The site on this NIPSNAP family protein from Gordonia jinghuaiqii posed a problem of mixed chemistry. Its helices and an adjoining loop set glutamates beside lysines and arginines, with a few nonpolar residues among them, so a binder had to accommodate both charges while covering the hydrophobic surface.

Target: MIFEIRDYVAVPGKLPALISLFNEVSKPLMGKHELELVTAGMTCIGEDAFNGISYTIRFADLGDLDAKWSAFLSDPVWVTELAARTADGPIVGKMTRRVFDETPFGTIA

Starting antibody Fv: VH: QVQLQQSGPELVRPGVSVKISCKGSGYTFTSKKIHWVKQSHAESLEWIGVINPFLGRTNYNQKFKDKATMTVDISSSTAYLELARLTSEDSAIYYCARSLTNGKLFDYWGQGTLVTVSS VL: DIVMTQTPKFLLVSAGDKVTITCKASQSIYDFATWYQQKPGQSPKLLIYYADKRYAGVPDRFTGSGYGTDFTFTISTVQAEDLAVYFCQQSRGDTPTFGGGTKVEIK

Folding the sequences together gives this model.
Amino acid sequence: MIFEIRDYVAVPGKLPALISLFNEVSKPLMGKHELELVTAGMTCIGEDAFNGISYTIRFADLGDLDAKWSAFLSDPVWVTELAARTADGPIVGKMTRRVFDETPFGTIA
Amino acid sequence: QVQLQQSGPELVRPGVSVKISCKGSGYTFTSKKIHWVKQSHAESLEWIGVINPFLGRTNYNQKFKDKATMTVDISSSTAYLELARLTSEDSAIYYCARSLTNGKLFDYWGQGTLVTVSS
Amino acid sequence: DIVMTQTPKFLLVSAGDKVTITCKASQSIYDFATWYQQKPGQSPKLLIYYADKRYAGVPDRFTGSGYGTDFTFTISTVQAEDLAVYFCQQSRGDTPTFGGGTKVEIK
Repeated sequence: MIFEIRDYVAVPGKLPALISLFNEVSKPLMGKHELELVTAGMTCIGEDAFNGISYTIRFADLGDLDAKWSAFLSDPVWVTELAARTADGPIVGKMTRRVFDETPFGTIA
Repeated sequence: QVQLQQSGPELVRPGVSVKISCKGSGYTFTSKKIHWVKQSHAESLEWIGVINPFLGRTNYNQKFKDKATMTVDISSSTAYLELARLTSEDSAIYYCARSLTNGKLFDYWGQGTLVTVSS
Repeated sequence: DIVMTQTPKFLLVSAGDKVTITCKASQSIYDFATWYQQKPGQSPKLLIYYADKRYAGVPDRFTGSGYGTDFTFTISTVQAEDLAVYFCQQSRGDTPTFGGGTKVEIK
């Protein structure tokens, strides 16, 4: 199993729009395309506090990650809703991602 | 060969609690969430909530938040629904279900557990 | 919660007839509509998901369509074994909700 952590920093003033995009569009589509959402949160302490979100998705392997994200990103709901919600400019200022392999540690209860 | 086997019918008096079981087999029990659905009559289906057997996390329909408690026993691959302070309005068939995806699409359903609250 | 208004509540039809059932969502559910069949004495069975995708083993006579708020489920040539209650469901929201059901009887 591998885990992908995605960190997003909103364009100044756009955090509510980023959260709305996640809750109303991304979450349902993650369910549809079987992206297993493990956690999600808003940054409360640290760099970009109260202007960023982070979430973690579990995948079987890198092939699974690629197939599921490809299906998500090509879904007409995603394409249409993202276009509508960014008509007045971008929502995301910065995005970073990291992929972790759990194999060396086994299952942590 | 995925199967959800529920406990048998319950006939109970008002004011007591009942606990329904749902045993999963034919798949890795902790890999999928268990949902509960109430059917009060032939044309009334209501979602009660979902439990993640791996994390133990629950999410309840607000309507059932004070009525229902969902738990799991991973060692026996069994989910439970407890219904508190029963009234005649709680008389229904209760289903456990597993989703087709991580979404809320139910392709495997238990056989249902009839709960009858007699006055 | 997203309300699913399902019509009609009852249909009496002859074998070979076309059955059409509709669901209207109180707000857009994109393509997140699901249709179930519940035969007498049985658990619901998944027929159609994501508005128009047929579940494995479901005959071609069962179809679904729609996007946004208006969804249609059709049995092109109804058969005697199709006697059941049919439900729509939305799965966009955190709380899935069901339509009120349509009882289909065959004369």

Numbering is sequential along each chain, and mutations are always the antibody's. All structures and binding effects described here were computed, not measured.

## Round 1: heavy-chain N102Y, light-chain D31N

With heavy-chain N102Y and light-chain D31N, the interface was plausibly far less stable than in the starting design, which remained the current lead. Asn102 in CDR-H3 had only grazed the target's Gly31 and Glu34 to Glu36, while Asp31 in CDR-L1 had formed a salt bridge with the target's Lys32. The variant could not be placed reliably, and either the added bulk or the lost charge may have been responsible.

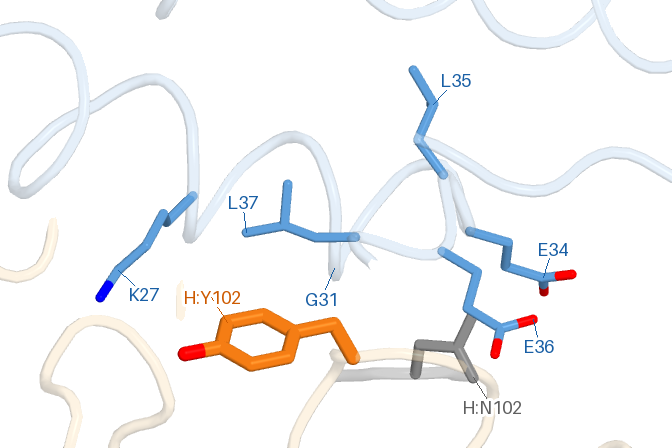
Heavy-chain N102Y near target Gly31, Glu34 and Glu36, with the old side chain gray, the new one orange and target residues blue. Dashes in these pictures mark polar contacts in a single prediction; the discussion ignores those that don't recur across predictions.

## Round 2: light-chain Y30L and F32W

Light-chain Y30L and F32W, computed against the current lead, were strongly negative for binding. In CDR-L1, Tyr30 had hydrogen-bonded to the target's Glu24 backbone and rested on Val77 and Glu81, while Phe32 covered the target's Pro28, Leu29 and Lys32. Leucine lacks the hydroxyl and tryptophan needs more room, but no dependable model emerged to distinguish these explanations.

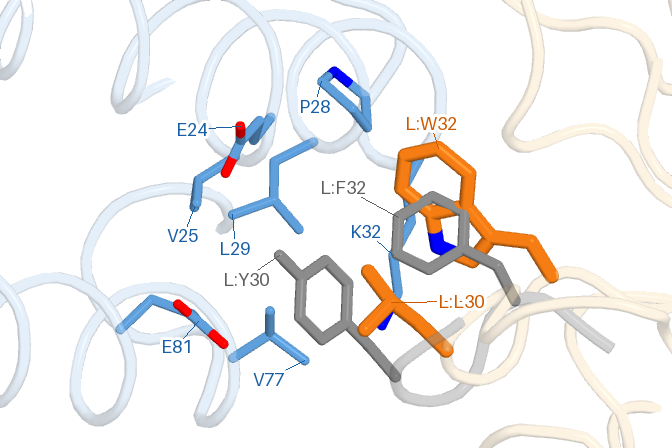
Light-chain Y30L and F32W near target Glu24, Pro28, Lys32 and Val77.

## Round 3: light-chain R92K

With light-chain R92K, the antibody likely ranked above the current lead as a binder, and the mutation was carried forward. Arg92 in CDR-L3 had lain against the target's Pro28. Lysine kept that contact and also reached Glu24, suggesting that its slimmer tip brought the positive charge closer to the acid.

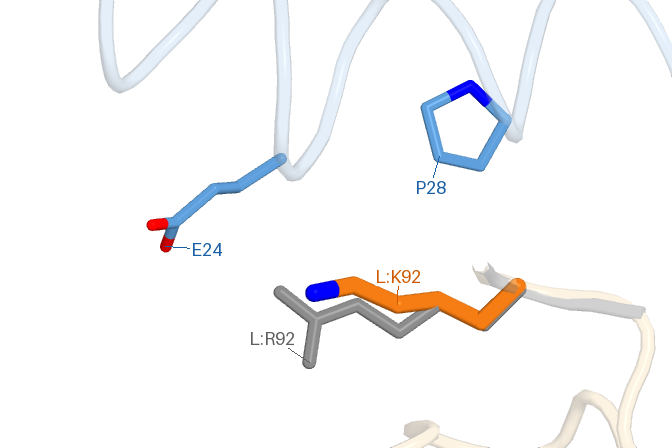
Light-chain R92K beside target Glu24 and Pro28.

## Round 4: heavy-chain F54R and N102R

When heavy-chain F54R and N102R were applied, predicted binding went up, and both joined the current lead. In CDR-H2, Arg54 kept phenylalanine's contact with the target's Arg58, despite their like charges, and added a salt bridge to Glu36. Arg102 replaced a glancing contact with another bridge to the target's Glu36 and hydrogen bonds to the Gly31 and Glu34 backbones. Positive charge plausibly suited this acidic loop, though neither mutation was tested alone.

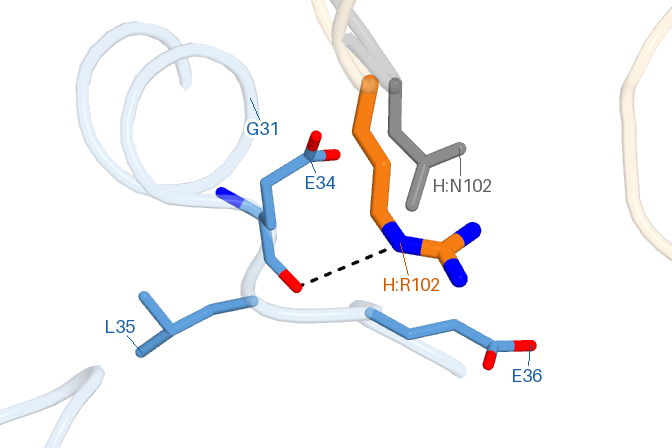
Heavy-chain N102R beside target Gly31, Glu34, Leu35 and Glu36.

## Round 5: light-chain F32M and K92T

The variant with light-chain F32M and K92T had lower predicted affinity than the current lead. Methionine touched the same target residues as Phe32. Lys92, however, had formed a salt bridge with the target's Glu24 in the current lead, whereas threonine merely brushed Pro28. Heavy-chain Arg102 also lost a hydrogen bond to the target's Glu34. The missing bridge was a plausible cause, although losing the ring may have contributed.

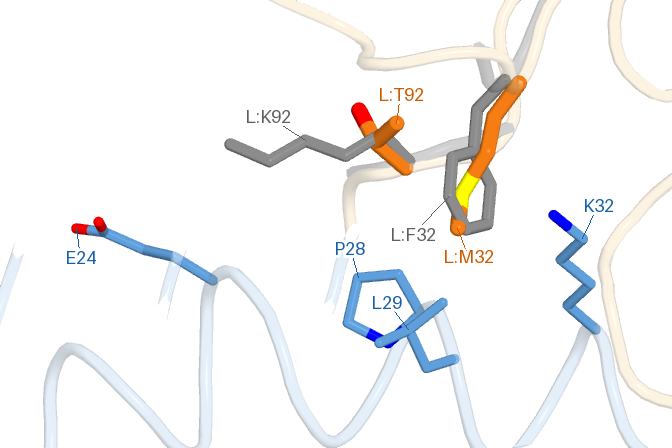
Light-chain F32M and K92T near target Glu24, Pro28, Leu29 and Lys32.

## Round 6: heavy-chain L100P and R102S

Under heavy-chain L100P and R102S, computed affinity scarcely moved, and the current lead stood. Proline sat more closely against the target's Glu34 than leucine had. Serine gave up the salt bridge but hydrogen-bonded to the target's Leu35 and Glu36 backbones, while heavy-chain Thr101 lost its bond to the target's Gly31. Gains and losses in CDR-H3 may have cancelled.

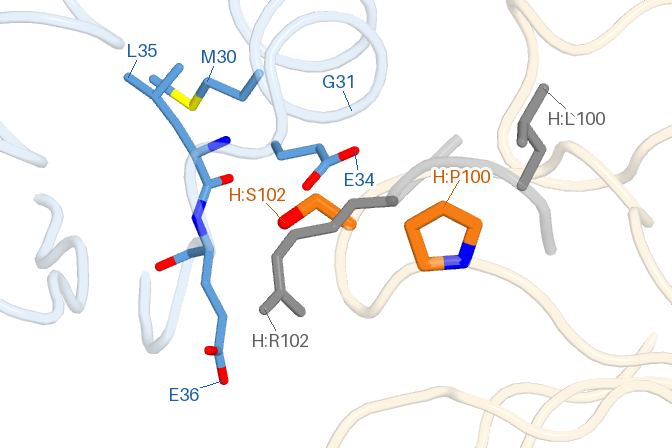
Heavy-chain L100P and R102S near target Gly31, Glu34, Leu35 and Glu36.

## Round 7: light-chain F32Y

After light-chain F32Y, the interface was plausibly far less stable than the current lead's. The mutation added only a hydroxyl to the ring covering the target's Pro28, Leu29 and Lys32, yet the complex could no longer be modelled with confidence. This largely nonpolar patch may have offered neither room nor a partner for the polar group.

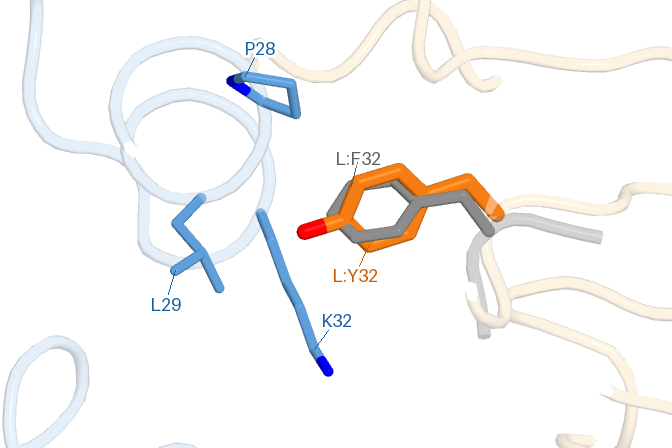
Light-chain F32Y beside target Pro28, Leu29 and Lys32.

## Round 8: heavy-chain T101Y

Heavy-chain T101Y, computed against the current lead, was roughly flat for binding and was not kept. Tyrosine exchanged threonine's hydrogen bond to the target's Gly31 backbone for contact with Glu34, and heavy-chain Arg102 lost a backbone bond to that glutamate. The ring's added surface may have offset the polar losses.

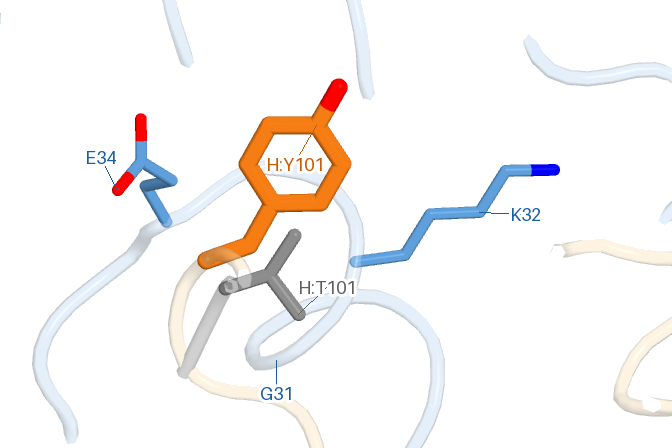
Heavy-chain T101Y near target Gly31, Lys32 and Glu34.

## Round 9: light-chain F32E and Y50P

With light-chain F32E and Y50P, the antibody likely ranked far below the current lead as a binder. Glutamate retained contact with the target's Lys32 but left Pro28 and Leu29. Proline in CDR-L2 hardly reached that lysine, against which Tyr50 had lain. Heavy-chain Thr101 and Arg102 also lost their hold on the target's Gly31, suggesting that removing both rings unsettled the neighbouring loop.

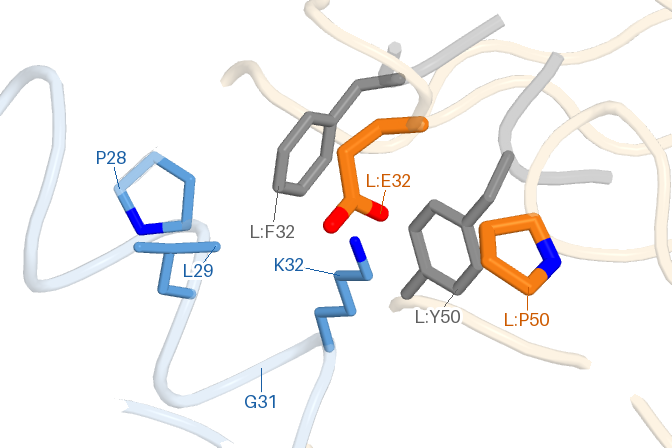
Light-chain F32E and Y50P near target Pro28, Leu29, Gly31 and Lys32.

## Round 10: heavy-chain R54Q, light-chain Y30Q

When heavy-chain R54Q and light-chain Y30Q were applied, predicted binding fell sharply from that of the current lead. Glutamine could supply neither Arg54's charge opposite the target's Glu36 nor Tyr30's flat surface against Val77 and Glu81. The antibody's placement was too uncertain to show which loss mattered more.

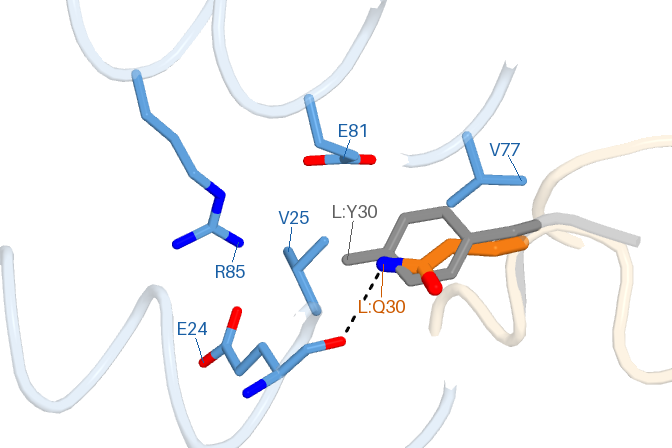
Light-chain Y30Q near target Glu24, Val77 and Glu81.

## Round 11: heavy-chain G103S, light-chain F32P

The variant with heavy-chain G103S and light-chain F32P had far lower predicted affinity than the current lead. Gly103 in CDR-H3 had bonded backbone to backbone with the target's Gly31, a close approach that a side chain might obstruct. Proline removed the aromatic cover over the target's Pro28 and Leu29 and may have distorted CDR-L1. No trustworthy structure was available to test either idea.

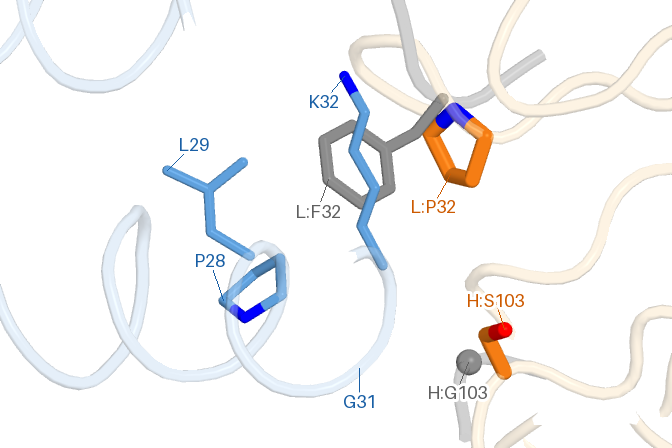
Heavy-chain G103S and light-chain F32P near target Pro28, Leu29, Gly31 and Lys32.

## Round 12: light-chain Y50A

Under light-chain Y50A, computed affinity moved steeply downward from the current lead. Alanine only skimmed the target's Lys32, and heavy-chain Thr101 and Arg102 lost contacts with the target's Gly31 and Glu34. The tyrosine therefore seemed both to cradle the lysine and to help position CDR-H3.

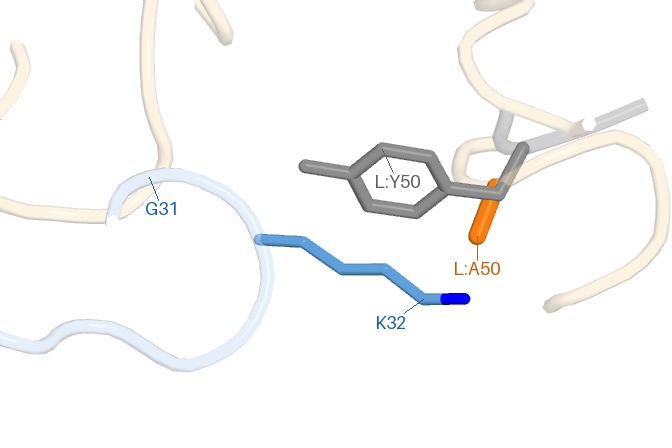
Light-chain Y50A beside target Gly31 and Lys32.

## Round 13: light-chain Y30W

After light-chain Y30W, the interface was plausibly much less stable than the current lead's. Tryptophan added contacts with the target's Val25 and Pro28 and a hydrogen bond to Glu81, but lost tyrosine's bond to the Glu24 backbone. Light-chain Lys92 also parted from the target's Glu24, and heavy-chain Arg102 lost a backbone bond to Glu34. The broader coverage apparently could not repay these losses.

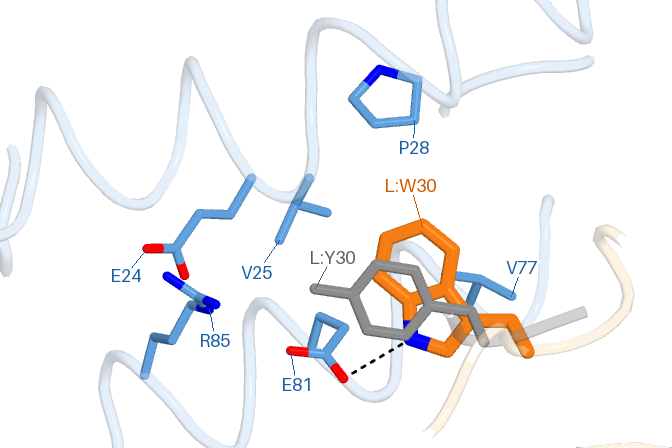
Light-chain Y30W near target Glu24, Val25, Pro28, Val77 and Glu81.

## Round 14: light-chain Y30S

Light-chain Y30S, computed against the current lead, was strongly negative for binding. Serine touched only the target's Val77, its hydroxyl presumably too close to the main chain to reach Glu24. The salt bridge from light-chain Lys92 disappeared again, suggesting that tyrosine's length and hydroxyl together organized this corner.

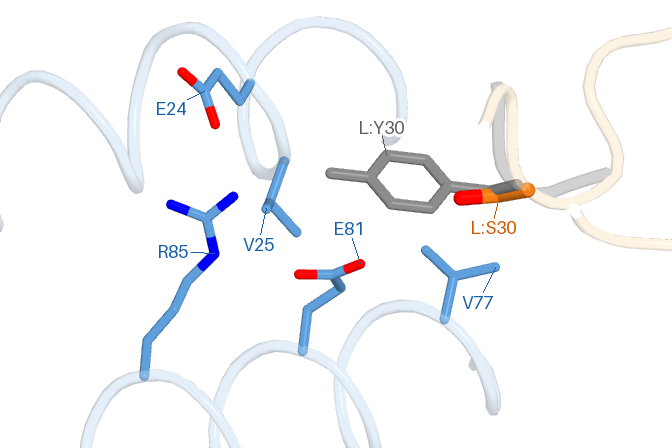
Light-chain Y30S near target Glu24, Val77 and Glu81.

## Round 15: heavy-chain R102M

With heavy-chain R102M, the antibody likely ranked alongside the current lead, which was retained. Methionine lost the salt bridge and the hydrogen bonds to the target's Glu34, but preserved the backbone bond to Gly31 and still lay along Gly31, Glu34 and Glu36. As with serine, the charge appeared dispensable, perhaps because heavy-chain Arg54 already paired with the target's Glu36.

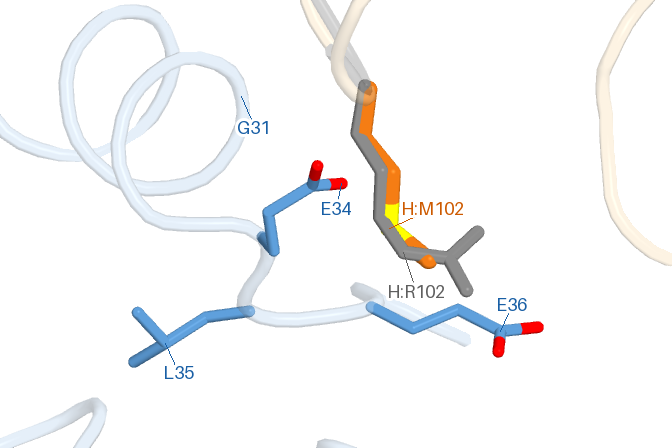
Heavy-chain R102M beside target Gly31, Glu34 and Glu36.

## Round 16: heavy-chain L100F, light-chain Y50L

When heavy-chain L100F and light-chain Y50L were applied, predicted binding dropped far below that of the current lead. Phe100 lost even leucine's faint contact with the target's Glu34. Leu50 still met the target's Lys32, yet heavy-chain Thr101 and Arg102 slipped from the target's Gly31. This resembled the earlier Tyr50 replacements, although Phe100 may have shared the responsibility.

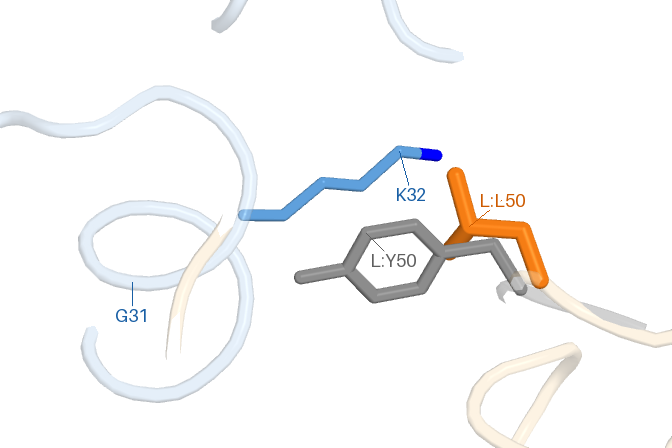
Light-chain Y50L beside target Gly31 and Lys32.

## What the predictions favored

The best design came from round 4 and combined light-chain R92K with heavy-chain F54R and N102R. Its interface was modelled with confidence, and its predicted binding was far better than the starting design's.

Final antibody Fv: VH: QVQLQQSGPELVRPGVSVKISCKGSGYTFTSKKIHWVKQSHAESLEWIGVINPRLGRTNYNQKFKDKATMTVDISSSTAYLELARLTSEDSAIYYCARSLTRGKLFDYWGQGTLVTVSS VL: DIVMTQTPKFLLVSAGDKVTITCKASQSIYDFATWYQQKPGQSPKLLIYYADKRYAGVPDRFTGSGYGTDFTFTISTVQAEDLAVYFCQQSKGDTPTFGGGTKVEIK

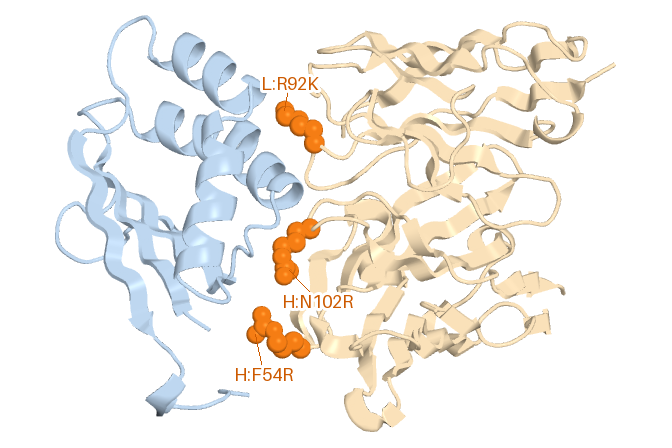
The final complex, with the target pale blue, the antibody pale orange and side chains that differ from the start as orange spheres.

The predictions favored light-chain aromatics fitted to the target's helices: Tyr30 reaching the Glu24 backbone, Phe32 covering Pro28 and Leu29, and Tyr50 against Lys32. They also favored light-chain lysine over arginine at position 92, opposite the target's Glu24. Light-chain Asp31 and Asp94 paired with the target's Lys32 and Lys27, heavy-chain Gly103 and Arg57 bonded to the target's Gly31 and Val38 backbones, and light-chain Tyr67 touched the target's Val77, though none was tested alone.

At the target's acidic loop, the models favored heavy-chain Arg54 and Arg102 as a pair, but accepted methionine at 102, tyrosine at 101, and Pro100 together with Ser102. The changes they argued against were resizing light-chain Tyr30, adding a hydroxyl to Phe32 and stripping the ring from Tyr50, each of which carried a large predicted cost on its own.